# Editing a helical minibinder against an Acidobacteriota four-helix bundle protein

This site posed a problem of mixed chemistry: a band of nonpolar side chains ran along the target's helices, bordered by acidic and basic groups. A binder had to cover the greasy surface without burying the nearby charges unpartnered. The target was a four-helix bundle protein from an Acidobacteriota bacterium, and the binder was a 71-residue miniprotein. All structures and effects on binding came from computational prediction, not measurement.

Target sequence: MLVLPGMEDEKDGPPERPAAFEDGQDIRDRAFEFACRVVKFCQQLSNAGGVGRLMVPQLLDCSLSFATMLEEARSAESDADFISKCCISLKECRESWTRLRVCNRCMIGPSQEASELVQEGNELIAIVTTIIKNKRKNVAAKPAAKKAERLVRRAKSARPPKREYEFQIPNS

Starting binder: QNVLNEGATPEERKRRAKIITKFARMMKKRKKKQGKIEEAKEMIKILGELLFGDEEKKQAKAFIKEFFKDL

The two are predicted to dock like this:
Amino acid sequence: MLVLPGMEDEKDGPPERPAAFEDGQDIRDRAFEFACRVVKFCQQLSNAGGVGRLMVPQLLDCSLSFATMLEEARSAESDADFISKCCISLKECRESWTRLRVCNRCMIGPSQEASELVQEGNELIAIVTTIIKNKRKNVAAKPAAKKAERLVRRAKSARPPKREYEFQIPNS
Amino acid sequence: QNVLNEGATPEERKRRAKIITKFARMMKKRKKKQGKIEEAKEMIKILGELLFGDEEKKQAKAFIKEFFKDL
């Protein structure tokens, strides 16, 4: 093992503490890092040209959509909205995984990174699938209690429902 | 001719811009918290170059400028 002199610990500054690693926070961090790795993988595809360059737009689309939609699910306004956003995110993750499997199988792009991204994508699919399953179970378990509590709260305090808005894209 | 842009419908281009904008906001927030905003700038530049091509470099630069206007 080779250790370079001068590549020592300059990390005496503020601590880089990851949040709790269980239960969705870890999955959202992993999805973000997965998307970042795909961006760099796509840069290499683009630099090499040919078939790899042609795969870049859709591969970026689905990998970035996976990470952003999973993050947006954190701010869902209802259980149904959470499940919907996670399902959309899962679809995008499967599309990313499928396209990366093509890259890996056809030797398009760096072979080791393609293989690692396929492995990570597979794990992310399993995790998001489990999150959706567990959420559906929890929702099915308490429908009457939730409805009764909401009726009491609405009778006491009337409040207009908030409408969801998508972001406006800055002008070009 | 940039193949990345020529194969996209106007709707696909709008969708991609929307997705990239959302991801860029997420990246800026996370990297700013880590004190690594220059890495976010580099990644957003890479995204712009990958998706806008040579004939849309003006749009790529405007995209980057908009995200870092407040910094």

In the starting model, binder helix 1 lay across the target's Phe32, Leu64 and Thr68 and formed salt bridges to the surrounding carboxylates. Helix 2 covered the target's Val39 and Leu60. Each variant was compared with the reference, meaning the best design up to that point. Edits always refer to the binder.

## M27A + E49Q

Predicted binding of the target improved after M27A + E49Q. Ala27 still touched the target's Phe32, so the long methionine appeared unnecessary for that contact. Gln49 removed a negative charge and grazed the target's Gln43, where Glu49 had lacked a steady partner. Either edit could have helped, and both were carried into the new reference.

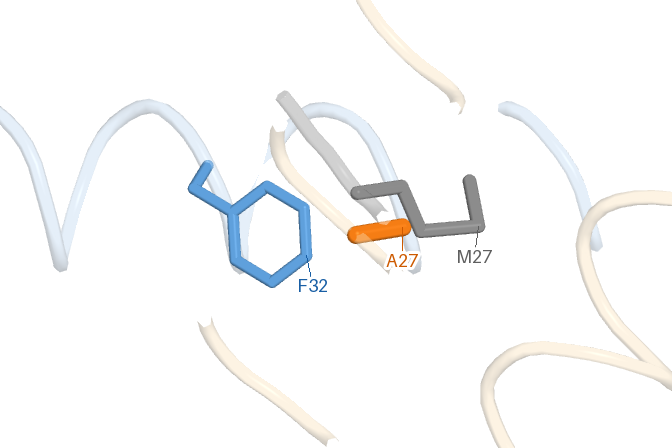
M27A beside the target's Phe32, with the old side chain gray, the new one orange and target residues blue. Throughout, dashed lines are the polar contacts of just the one model drawn; the discussion ignores those that don't recur across predictions.

## F23E + K31A

Following F23E + K31A, the binder was expected to bind far less tightly. Phe23 in helix 1 had nestled among the target's Phe32, Ala35, Cys36, Leu64, Ala67 and Thr68, while Lys31 had touched Phe32 and paired with Glu33. The variant could not be placed reliably on the target. Burying a carboxylate in that largely nonpolar pocket was probably costly, though the loss of the lysine may have contributed.

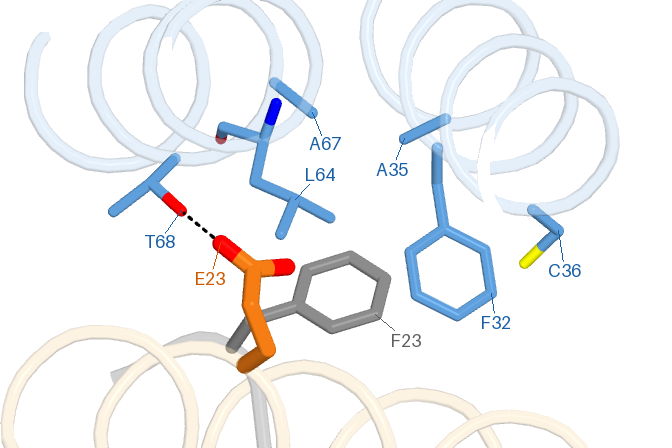
F23E with the target's Phe32, Ala35, Cys36, Leu64, Ala67 and Thr68.

## F23M + R30S + L50Q

F23M + R30S + L50Q sent predicted binding sharply down from the reference. No dependable binding geometry emerged. Methionine stayed nonpolar but lacked the flat ring of Phe23. Serine was too short and neutral to replace the salt bridges from Arg30 to the target's Asp29 and Glu71, and glutamine put a polar amide where Leu50 had met the target's Cys42 and Leu60. The blame could not be divided.

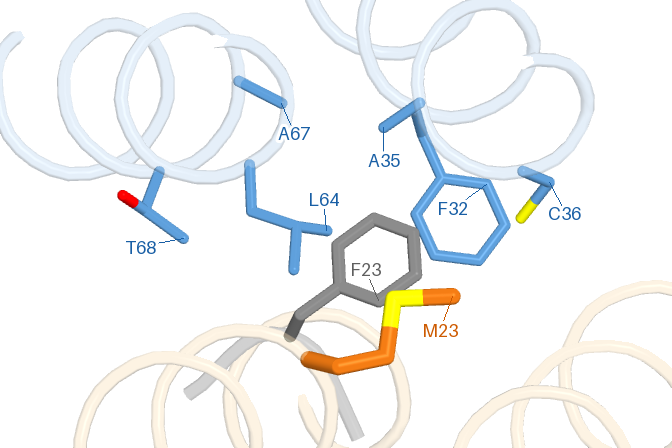
F23M with the target's Phe32, Ala35, Cys36, Leu64, Ala67 and Thr68.

## R15N + M26Y + A27F

The computed verdict on R15N + M26Y + A27F was detrimental. Asn15 gave up the arginine's salt bridges to the target's Asp61 and Glu92. Tyr26 added a hydrogen bond to the backbone of the target's Phe32, and Phe27 reached Cys36. However, the binder shifted, separating its Phe23 from the target's Phe32 and its Lys22 from Glu72. The gains apparently did not repay those losses.

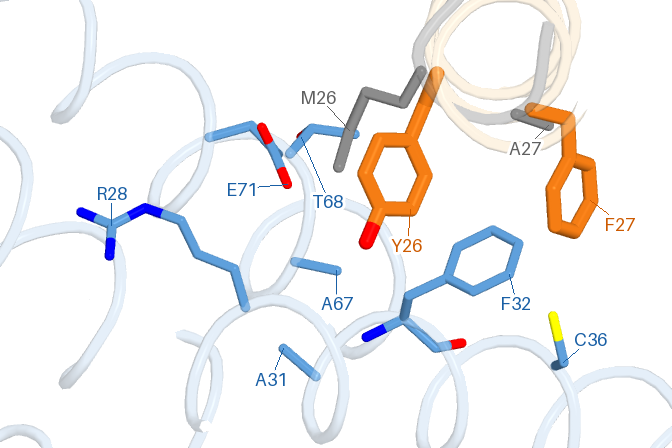
M26Y + A27F near the target's Phe32, Cys36 and Glu71, with the old binder laid onto the new pose.

## K22R + F23W + M26W

The sequence containing K22R + F23W + M26W was predicted to bind more loosely. Arg22 kept the salt bridge to the target's Glu72 but lost contact with Thr68. Trp23 occupied most of the phenylalanine's pocket, missing Ala67, and Trp26 had the same partners as methionine. Two bulky indoles a helical turn apart may have fitted less snugly, although the contacts changed too little to settle the cause.

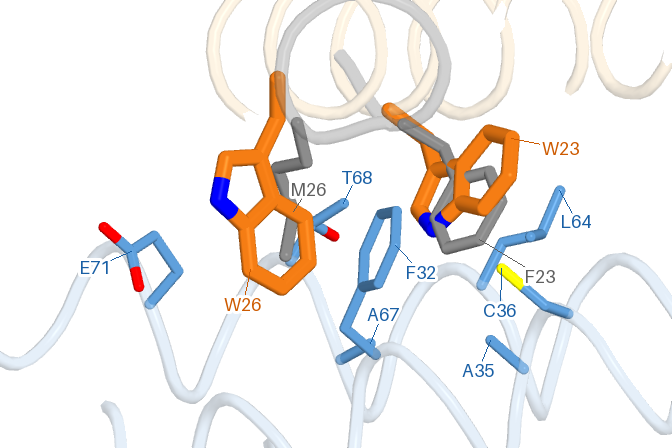
F23W + M26W near the target's Phe32, Leu64, Ala67, Thr68 and Glu71.

## L4W + F23Q

In the L4W + F23Q variant, modelled recognition of the target was much poorer. The binder's position became uncertain. Leu4, in the N-terminal loop, had rested against the target's Leu54 and Pro57, where tryptophan might have been awkward. The likelier problem was Gln23, whose amide needed hydrogen-bond partners that the pocket was poorly equipped to supply.

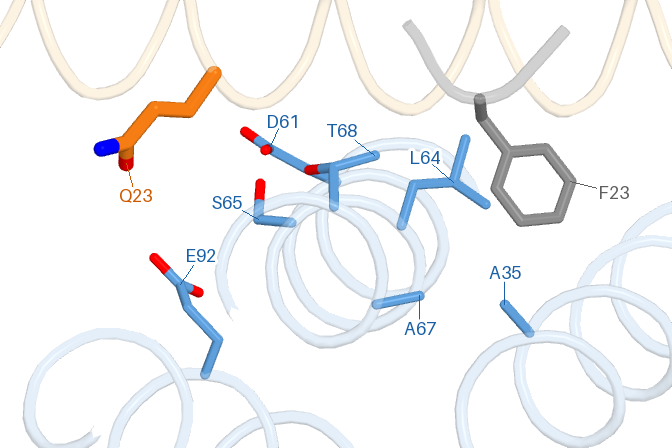
F23Q near the target's Leu64, Ala67 and Thr68, with the variant laid onto the earlier design's pose.

## I20P + F23Y + K31N

Predicted binding deteriorated severely after I20P + F23Y + K31N. No trustworthy complex was obtained. Ile20 had only brushed the target's Leu64, but proline could have disrupted helix 1 itself. Tyr23 added a hydroxyl to the pocket-filling ring, and Asn31 removed the charge that had paired with the target's Glu33. With proline present, this was no clean test of tyrosine.

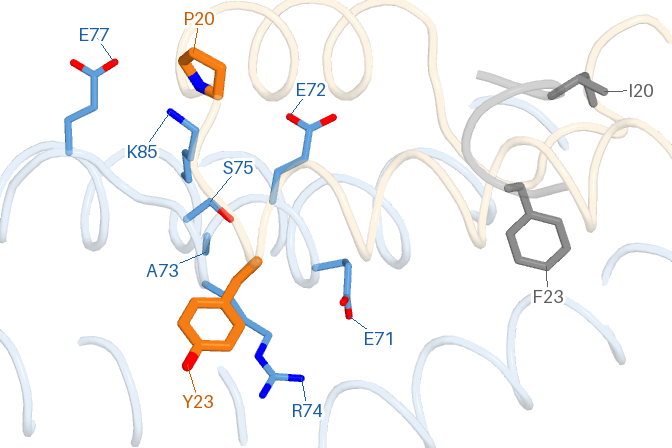
F23Y + I20P with target residues including Glu71, Glu72 and Arg74, the variant laid onto the earlier design's pose.

## F23R + I46Q

Following F23R + I46Q, much weaker binding was expected. The model found no convincing placement. Arginine brought a charge to the nonpolar pocket, while glutamine replaced the helix 2 isoleucine that had leaned against the target's Val39 and Gln43. Both helices thus lost a hydrophobic contact residue, which plausibly explained the drop.

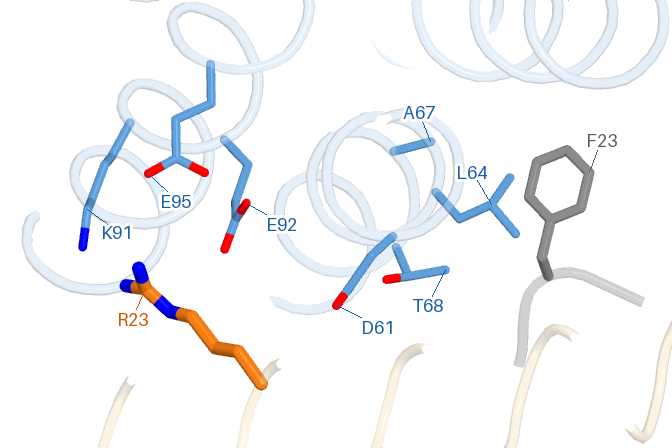
F23R near the target's Asp61, Leu64, Thr68 and Glu92, with the variant laid onto the earlier design's pose.

## M26Y + A27I + M43Y

M26Y + A27I + M43Y left predicted binding about level with the reference. Tyr26 hydrogen-bonded to the target's Glu71 but lost the methionine's contacts with Ala67 and Thr68. Ile27 still met Phe32, and Tyr43 covered the same target residues as Met43: Cys36, Val39 and Lys40. The binder's Glu42 also gained a salt bridge to Lys40. The extra bulk seemed tolerated without net benefit, and the edits were not kept.

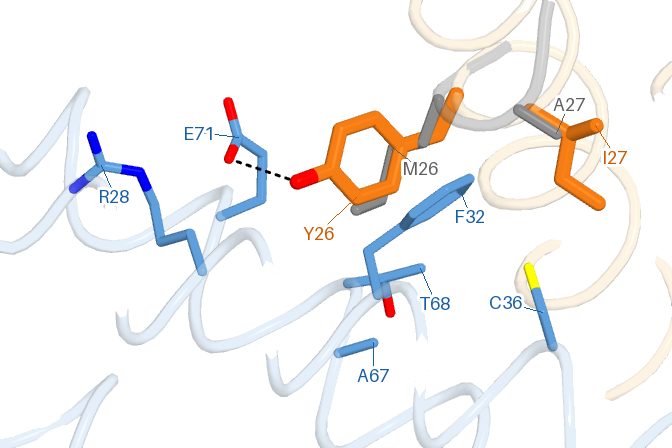
M26Y + A27I near the target's Phe32, Cys36 and Glu71.

## I20M + A27G + L50N

The I20M + A27G + L50N variant was computed to be strongly detrimental. Its docking was too uncertain to interpret. Met20 replaced a marginal contact, but Gly27 removed the methyl group touching the target's Phe32 and could have loosened helix 1. Asn50 put a polar group where leucine had met the target's Cys42 and Leu60. Keeping Phe23 was evidently not enough.

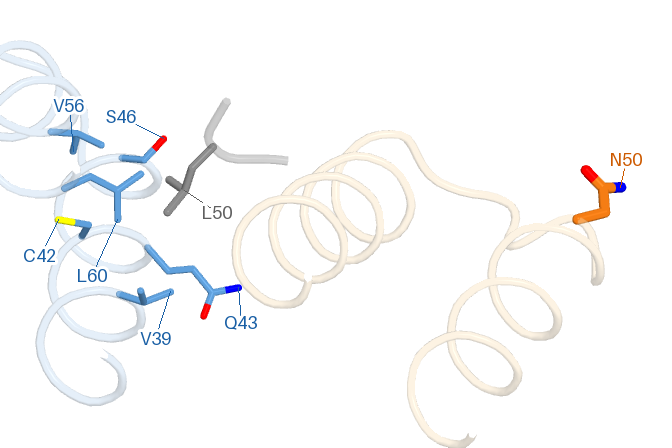
L50N near the target's Cys42, Val56 and Leu60, with the variant laid onto the earlier design's pose.

## V3P + K28R + L51F

The sequence containing V3P + K28R + L51F bound more tightly in the prediction. Leu51 in helix 2 had no steady partner in the reference, whereas Phe51 reached the target's Pro57, Leu60 and Leu64, a nonpolar patch suited to a broad ring. The binder's Arg28 gained a salt bridge to the target's Glu164, while Pro3, like the valine before it, made no lasting contact. These gains may have outweighed the loss of contact between Phe23 and the target's Cys36 and Thr68. All three edits entered the reference.

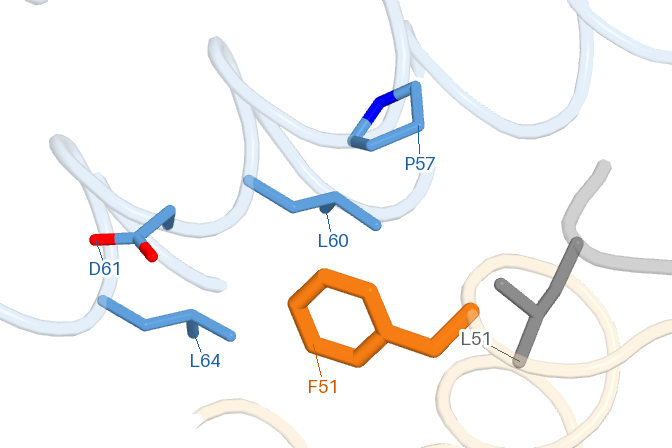
L51F with the target's Pro57, Leu60, Asp61 and Leu64.

## L4A + M26L + K31L

In the L4A + M26L + K31L variant, predicted recognition of the target was better. Leu26 kept the target's Phe32 and Glu71 as partners while releasing Ala67 and Thr68. Leu31 offered Phe32 a wholly nonpolar neighbor in place of lysine, and Ala4 lightly touched the target's Pro57.

The binder also shifted. Its Arg16 formed a salt bridge to the target's Asp61 and a hydrogen bond to the Pro57 backbone, its Phe23 regained Cys36, and its Arg15 lost contact with Asp61 and Ser65. The benefit may have come from this reseating as much as from any one side chain. This variant became the reference.

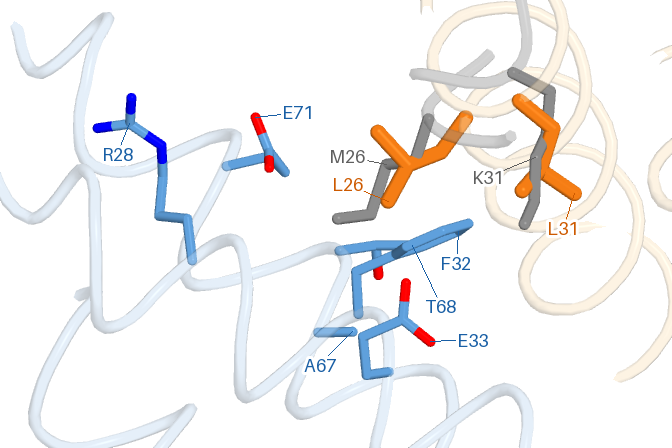
M26L + K31L near the target's Phe32, Glu33 and Glu71.

## N2G + R25N + F67M

Predicted binding remained comparable after N2G + R25N + F67M. Binder positions 25 and 67, in helices 1 and 3, had no stable target contacts before or after. Gly2 lost a faint touch on the target's Arg53, which the binder's Pro3 picked up as the pose moved. These positions seemed peripheral, and the reference stood.

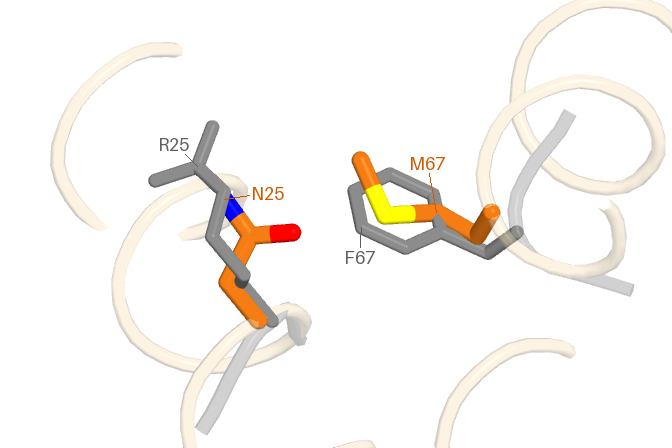
R25N + F67M, with no target residue close enough to be drawn.

## I20Y + L26F + L31N

Following I20Y + L26F + L31N, the binder was expected to bind less tightly. Phe26 extended to the target's Ala67 and Thr68, but Asn31 only skimmed Phe32 and Tyr20 found no steady partner. The binder moved, breaking the links from Arg16 to the target's Pro57 and Asp61 and pulling Phe23 away from Cys36. Wider contact at position 26 apparently could not compensate.

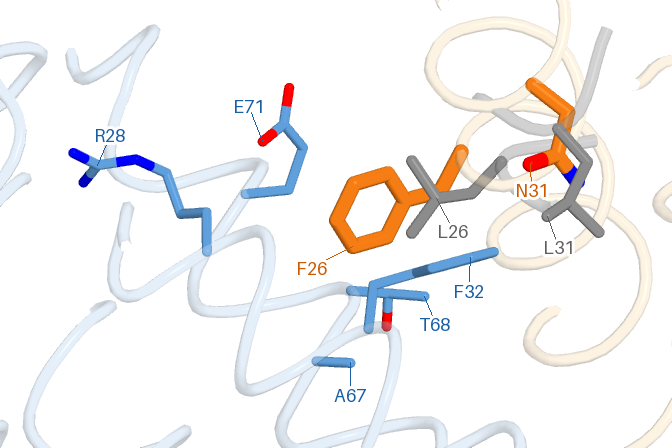
L26F + L31N near the target's Phe32, Ala67, Thr68 and Glu71.

## F23L + L26H

F23L + L26H brought predicted binding far below the reference. Leu23 still touched the target's Phe32 and Leu64 but no longer reached Ala35, Cys36, Ala67 or Thr68. The more polar His26 made only glancing contact with Phe32 and Glu71, and the shifted binder lost the hydrogen bond from its Arg16. Leucine probably underfilled the pocket, suggesting that hydrophobicity alone was insufficient.

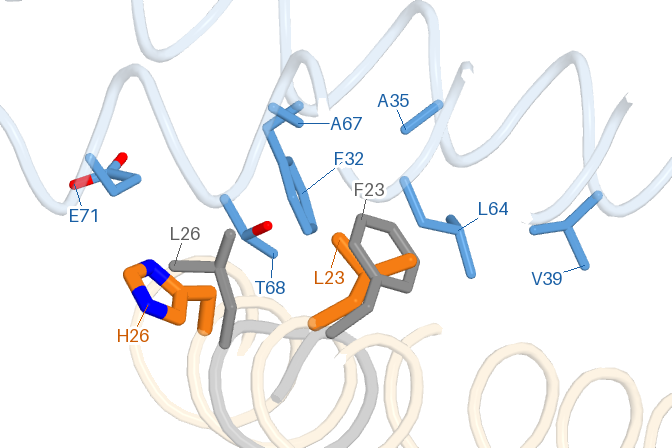
F23L + L26H near the target's Phe32, Ala35, Leu64 and Glu71.

## R30N + M43W + I46N

The computed verdict on R30N + M43W + I46N was heavily detrimental. Asn30 remained against the target's Phe32 but lost the salt bridges to Asp29 and Glu71, which likely mattered more than relief from the nearby positive charge of the target's Arg28. Asn46 lost the target's Val39, while Trp43 added contact with Lys40. The binder shifted, and its Arg16 left the target's Pro57.

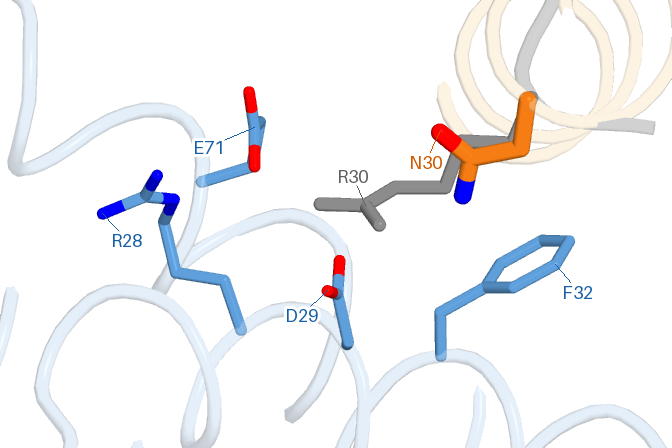
R30N with the target's Arg28, Asp29, Phe32 and Glu71.

## The best design and what the target favored

The L4A + M26L + K31L variant was the best overall, and it also carried M27A + E49Q and V3P + K28R + L51F. Its predicted binding was far better than that of the starting design, and its interface was modelled with confidence.

Final binder: QNPANEGATPEERKRRAKIITKFARLARKRLKKQGKIEEAKEMIKILGQLFFGDEEKKQAKAFIKEFFKDL

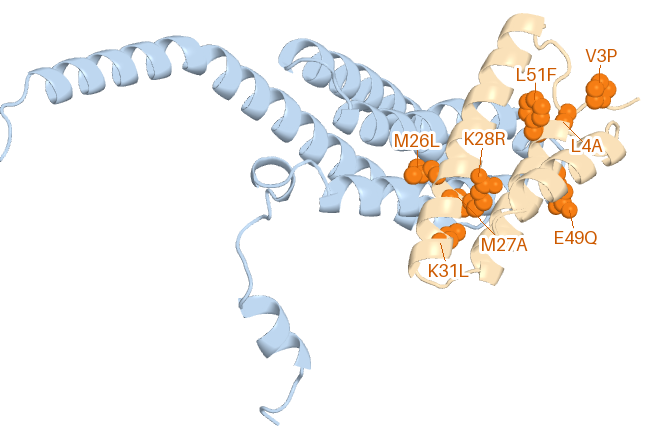
The whole final complex, with the target pale blue, the binder pale orange and side chains that differ from the start as orange spheres.

Edits always came in groups, so preferences at single positions remained inferences. The predictions most consistently favored phenylalanine at binder position 23, filling the pocket between the target's Phe32 and Leu64. Every variant that replaced it fared worse, least severely the one with tryptophan. Around the target's Phe32, they favored modest nonpolar side chains in the binder's Leu26, Ala27 and Leu31, and variants with larger rings there brought no gain.

On helix 2, the predictions favored hydrophobic residues at binder positions 43, 46, 47 and 50, covering the target's Cys36, Val39, Cys42 and Leu60. Phe51 arrived with an improvement, but its contacts were not steady in the final model. At the acidic border, long basic side chains were favored, pairing binder to target as Arg15 to Glu92, Arg16 to Asp61, Lys22 to Glu72, and Arg30 to Asp29 and Glu71.

The predictions argued against charged or polar groups at binder positions 23, 46 and 50, short neutral replacements for Arg15 or Arg30, and proline or glycine within helix 1.